# Fitting a nanobody to Microvirga Inh

A lysine reaches out from a strand of Inh, a protease inhibitor from Microvirga, and hydrogen-bonds to the CDR3 backbone of our starting nanobody. Around it lie hydrophobic side chains and loops bearing aspartates. All structures and binding effects here are model predictions, and experiments might show otherwise.

Target: MTASTRTMGSLLLAAVLLGGTGSPAGAASLSELQGAWVINSAQCSDVFTKRSGRFAFRPGKRNADTSFIINGSRIQGARATCTLASEKQTADGLKAVLDCSSRMMVGALPVTFRTPGPNTIVKFDPDFPDLTATFTRCN

Starting nanobody: QVQLVESGGGLVQAGGSLRLSCAASGFDIEDLSVAWYRQAPGKEREWVAAIWEDGDDGKYADSVKGRFTISRDNAKNTVYLQMNSLKPEDTAVYYCYVLSFFRYWGQGTQVTVSA

Numbering runs sequentially along each chain, without an antibody scheme. Each candidate carries replacements made on the template, the best design so far.

## Around the target's Leu131 and Asp125

We begin with Ser33 to Asn and Tyr97 to Phe. Both original residues touch the target's Leu131; the serine also bonds to its Thr132 backbone, while the tyrosine meets Phe128 and bonds to Asp125. The pair seems not to matter for predicted binding, so the template stays. Asn33 keeps the serine's contacts and Phe97 keeps the ring's, suggesting that the hydroxyl is dispensable.

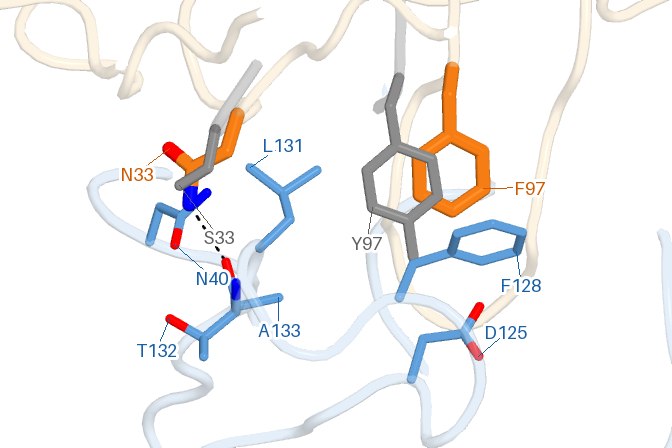
Tyr97 to Phe and Ser33 to Asn near the target's Leu131 and Thr132, with old side chains gray, new ones orange and target residues blue. Each close-up shows one of several predicted models, with close polar atoms joined by dashes; the discussion ignores those that don't recur across predictions.

Next, Tyr97 to Arg changes the same tyrosine alone. This candidate is a far weaker predicted binder than the template. Arg97 forms a salt bridge with the target's Asp125 but loses Phe128 and Leu131. A charge pair apparently cannot repay the loss of the ring's hydrophobic contacts.

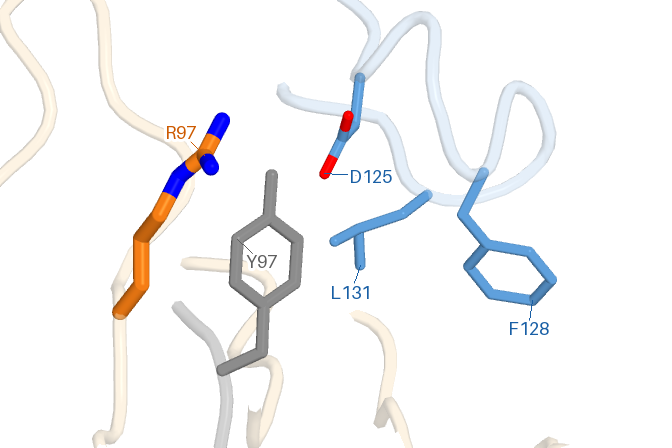
Tyr97 to Arg beside the target's Asp125, Phe128 and Leu131.

Asp31 to Tyr and Arg103 to Asn replace, respectively, a hydrogen bond to the target's Ser41 and a salt bridge to its Asp125. It would seem that they leave computed affinity where it was, and neither is kept. Tyr31 rests against the target's Ser41 and Ala42, and Asn103 bonds to Lys123, perhaps offsetting the losses.

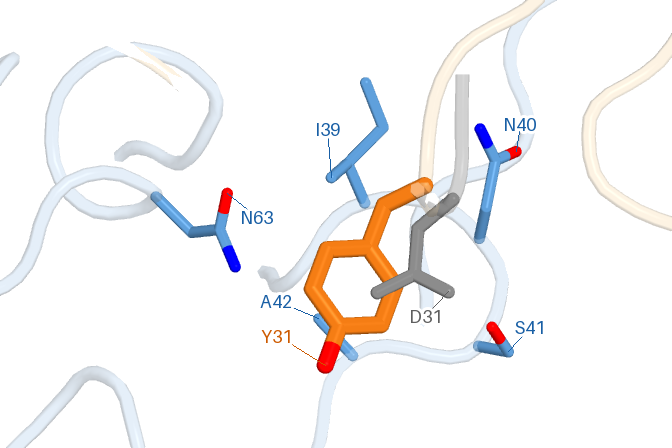
Asp31 to Tyr near the target's Asn40, Ser41 and Ala42.

## CDR3 and its neighboring loops

Here we examine Leu32 to Val, Tyr97 to Val, Leu99 to Arg and Phe102 to His. The originals touch, in order, the target's Thr66, Phe128, Phe124 and Leu109, among others. Predicted binding is greatly diminished. No reliable bound arrangement emerges, so new contacts cannot be read, though shrinking or polarizing so many hydrophobic groups is a plausible cause.

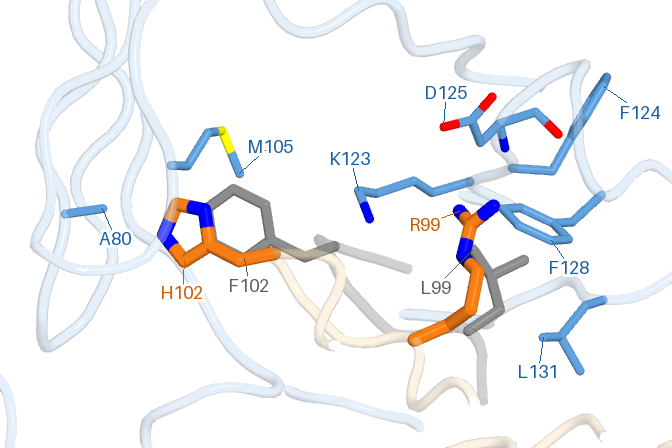
Leu99 to Arg and Phe102 to His, with the target's Ala80, Met105 and Phe124.

Leu32 to Phe comes with Ser100 to Ala. The leucine touches the target's Thr66, and the serine bonds to its Asp65 backbone and to Lys123. This is probably a better binder, by prediction, and becomes the template. Both new side chains meet Thr66, and Ala100 retains the backbone bond to Lys123. The nanobody's Asp54 also gains a bond to the target's Asn40. Closer nonpolar contact may help, but we cannot credit either replacement alone.

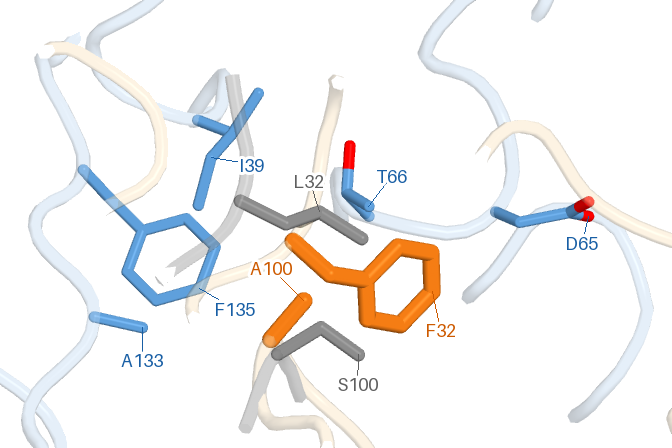
Ser100 to Ala and Leu32 to Phe near the target's Asp65 and Thr66.

Asp54 to Leu changes the CDR2 residue that now bonds to the target's Asn40. It appears to impair modelled binding and is dropped. Leucine only grazes Asn40 and cannot hydrogen-bond through its side chain, so this spot likely suits a polar partner.

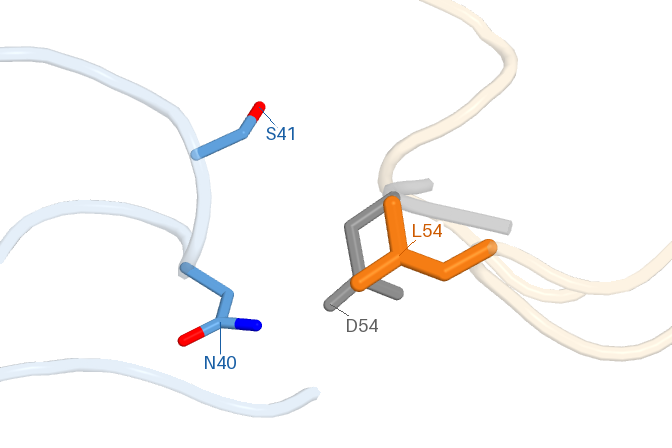
Asp54 to Leu beside the target's Asn40 and Ser41.

Now take Phe32 to His and Arg103 to Tyr, whose originals contact the target's Thr66 and Asp125, respectively. The pair seems to hurt predicted binding. The nanobody shifts, with His32 meeting the target's Ile39 and Thr66, and Tyr103 its Leu109 and Lys123. Salt bridges change too, and the contacts single out no cause.

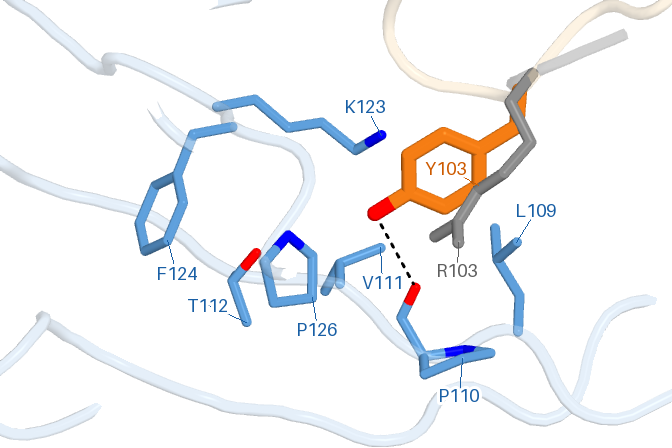
Arg103 to Tyr near the target's Leu109, Pro110 and Lys123.

Phe101 to Trp and Phe102 to Tyr alter adjacent CDR3 rings. The first sits among the target's Phe68, Ile75, Cys82 and Leu98, the second against its Ala80 and Leu109. The candidate is computed to bind far more weakly than the template. Trp101 loses Cys82, and Tyr102 trades Ala80 for Met105. Larger, more polar rings may fit this hydrophobic cluster poorly.

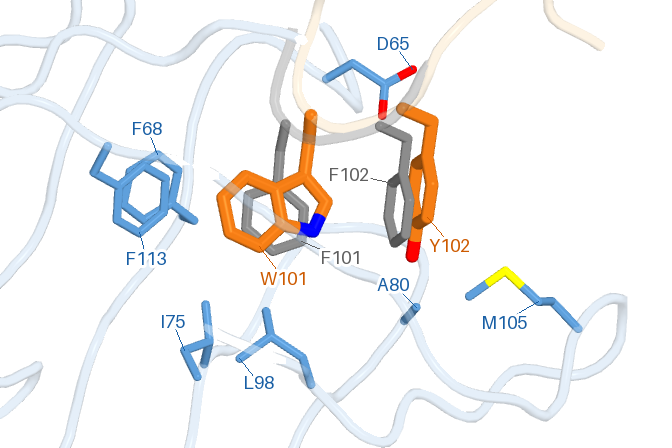
Phe101 to Trp and Phe102 to Tyr among the target's Phe68, Ile75, Ala80 and Leu98.

## CDR1 and the surrounding contacts

Ser33 to Asp returns to the residue touching the target's Leu131 and Thr132 backbone. It would seem to raise predicted affinity, and we carry it forward. Those contacts persist, but the nanobody shifts: its Gln1, Val2 and Gly26 now reach the target's Arg79, Asp65 and Asn63, respectively. Since the earlier candidate with Asn33 made little difference, the charge may matter, although local contacts do not explain how.

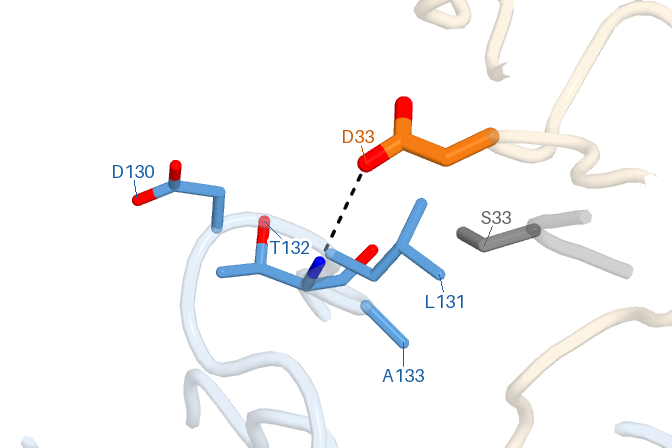
Ser33 to Asp beside the target's Leu131 and Thr132.

Consider Asp28 to Asn, Trp52 to Tyr, Phe102 to Leu and Tyr104 to Phe. On the target, the aspartate pairs with Arg62, the tryptophan covers Phe128, Asp130 and Leu131, the phenylalanine meets Ala80 and Leu109, and the tyrosine bonds to the Asp65 backbone. Modelled binding drops sharply. Asn28 reduces the salt bridge to a hydrogen bond, and the other three scarcely reach their partners. The losses probably add up.

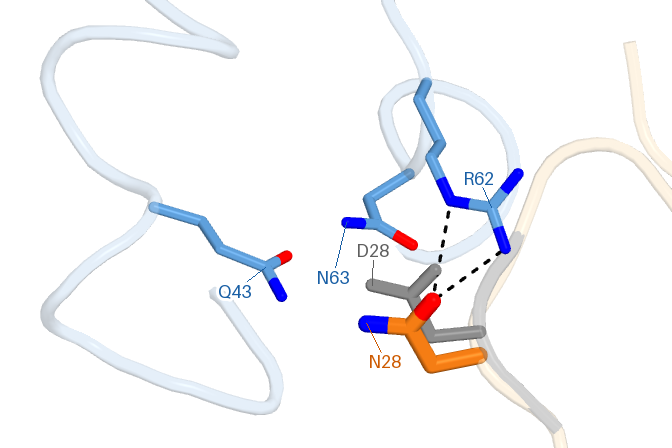
Asp28 to Asn near the target's Arg62 and Asn63.

## The strands facing CDR3

Leu99 to Val and Phe101 to Ile change residues that touch the target's Phe124, Asp125 and Thr132, and its Phe68, Ile75, Phe113 and Lys123, respectively. The prediction is a much worse binder. Val99 loses Phe124, while Ile101 loses Ile75 and the backbone bond to Lys123. These smaller, branched side chains likely leave space unfilled.

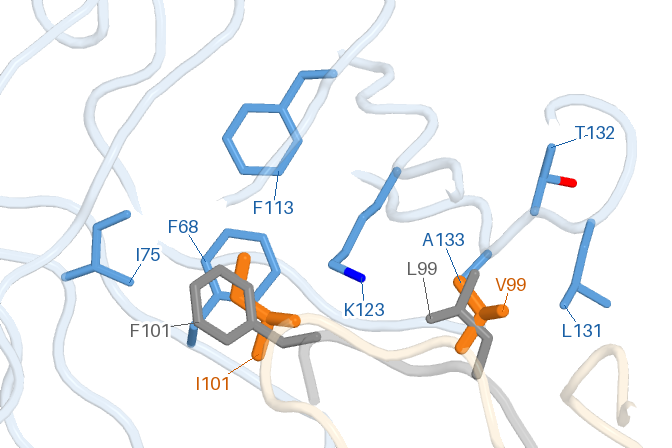
Phe101 to Ile and Leu99 to Val near the target's Phe68, Ile75 and Lys123.

The next candidate combines Gly26 to Asn, Leu99 to Phe, Ala100 to Thr and Phe102 to Leu. The originals contact, in order, the target's Asn63 backbone, Phe124, Thr66 and Leu109. Together the replacements appear to impair computed binding severely. In a shifted pose, Asn26 loses the backbone bond and Leu102 trades the target's Ala80 and Leu109 for Cys100. Thr100 keeps Thr66, and Phe99 reaches Leu109 and Val111. The lost contacts may outweigh the gains.

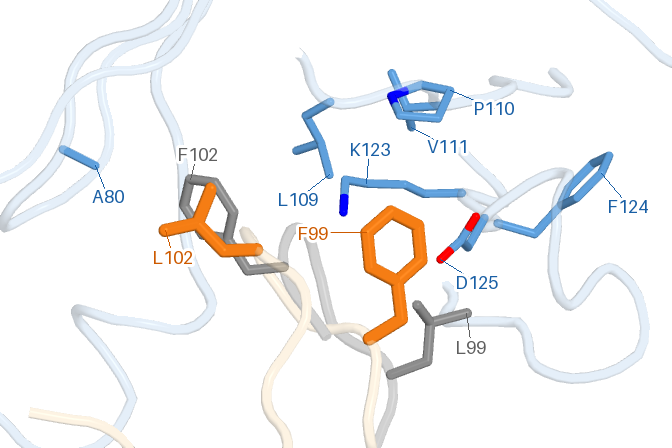
Leu99 to Phe and Phe102 to Leu near the target's Ala80, Leu109 and Phe124.

Gly58 to Thr accompanies Leu99 to Phe. The glycine has no lasting target contact, while the leucine lies against the target's Phe124, Asp125 and Thr132. This seems to hurt predicted binding badly. Phe99 adds the target's Lys123 and Leu131, Thr58 makes no steady contact, and the nanobody's Asp31 loses its bonds to Asn40 and Gln43. Threonine might strain CDR2, but the cause is unclear.

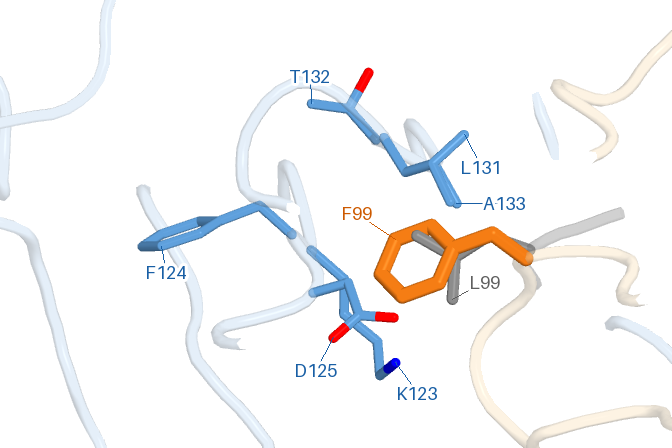
Leu99 to Phe beside the target's Lys123, Phe124 and Leu131.

## The edges of the site

Phe27 to Asn and Tyr97 to His replace rings lying against the target's Thr66 and against its Asp125 and Leu131, respectively. The candidate is a far weaker modelled binder than the template. Asn27 leaves Thr66 and bonds to the target's Asn63, while the nanobody's Gly26 and Asp28 lose their bonds to that residue. His97 keeps only Leu131. Both positions may need a larger hydrophobic ring.

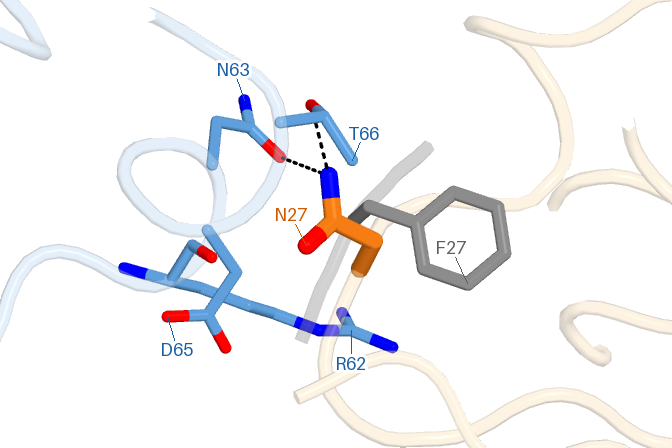
Phe27 to Asn near the target's Arg62, Asn63 and Thr66.

Now come Trp52 to Phe, Asp56 to Gly, Leu99 to Phe and Arg103 to Asp. The tryptophan covers the target's Phe128, Asp130 and Leu131, and the aspartate has no steady partner. The leucine touches the target's Phe124, Asp125 and Thr132, and the arginine pairs with its Asp125 and Asp127. Predicted affinity rises, giving a new template.

Phe99 spans the target's Lys123 to Asp125 and Leu131 to Ala133. Phe52 keeps only Asp130, Gly56 stays out of contact, and Asp103 merely brushes Lys123. The broad ring contact may help, but Phe99 also appears in two much poorer candidates, so its companions evidently matter.

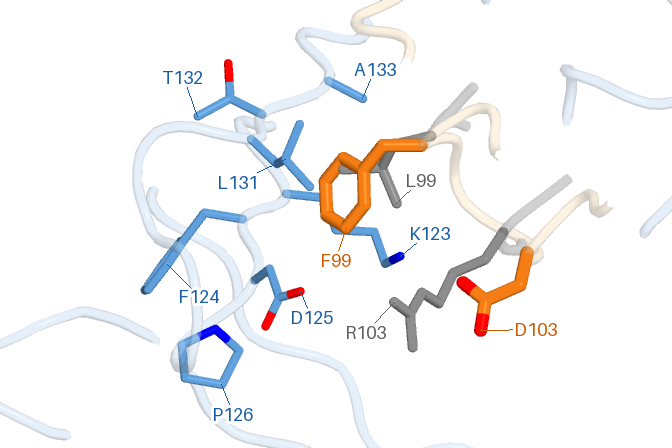
Leu99 to Phe and Arg103 to Asp near the target's Lys123, Phe124 and Asp125.

Here we examine Gly26 to Ala, at a residue whose backbone bonds to that of the target's Asn63. Computed binding is essentially unaffected, and the template stays. The bond survives, suggesting room for a methyl group.

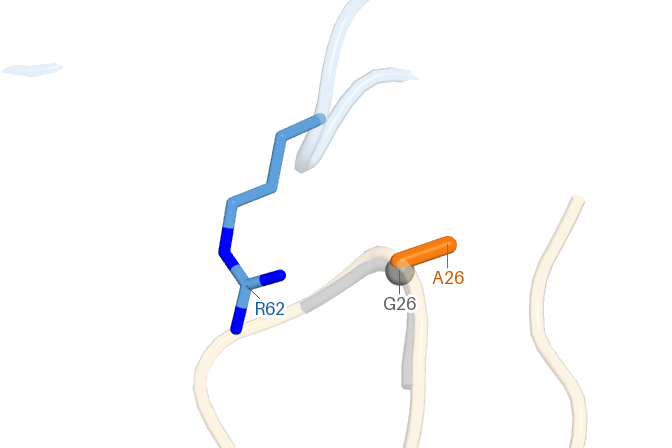
Gly26 to Ala near the target's Arg62.

Ala50 to Thr and Tyr104 to Arg alter contacts with the target's Phe128 and Asp65, respectively. This is probably a far worse binder in the model. Thr50 loses Phe128, and Arg104 keeps the bond to the Asp65 backbone but loses the ring's snug contact. Bonds from CDR1 to the target's Asn63 also disappear, hinting at a wider disturbance.

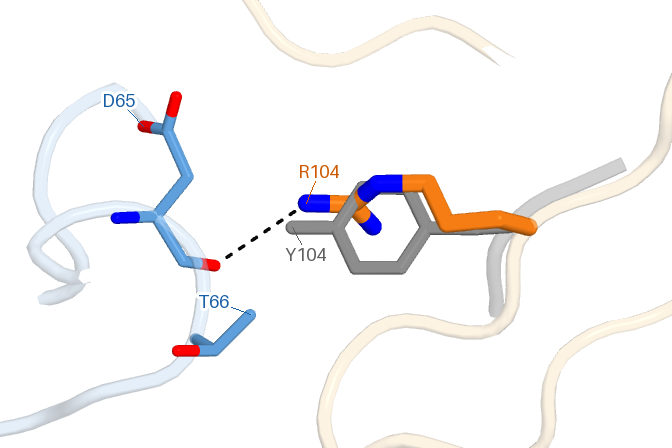
Tyr104 to Arg beside the target's Asp65 and Thr66.

## The whole interface

The best design carries Leu32 to Phe, Ser33 to Asp, Trp52 to Phe, Asp56 to Gly, Leu99 to Phe, Ser100 to Ala and Arg103 to Asp. It is predicted to bind far better than the start, with a confidently modelled interface.

Final nanobody: QVQLVESGGGLVQAGGSLRLSCAASGFDIEDFDVAWYRQAPGKEREWVAAIFEDGGDGKYADSVKGRFTISRDNAKNTVYLQMNSLKPEDTAVYYCYVFAFFDYWGQGTQVTVSA

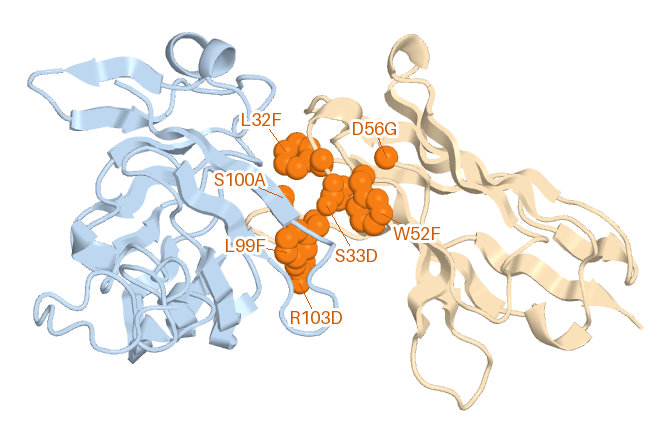
The final complex, with the target pale blue, the nanobody pale orange and side chains that differ from the start as orange spheres.

The predictions favor a hydrophobic CDR3. Phe101 sits among the target's Phe68, Ile75 and Leu98, Phe102 lies by its Ala80 and Leu109, and the backbone at nanobody positions 100 and 101 bonds to its Lys123. Position 97 favors Tyr or Phe. Position 99 takes Leu or, with suitable companions, Phe, while the salt bridges of Arg103 appear dispensable.

Around this core, they favor the nanobody's Phe27 and Phe32 against the target's Thr66, Asp28 opposite Arg62, Asp33 beside Thr132 and Tyr104 against Asp65, with a small residue at 26 and a polar one at 54. They argue against resizing the rings at 101 and 102 or trading hydrophobic contact for charge, though most of these warnings rest on combined replacements.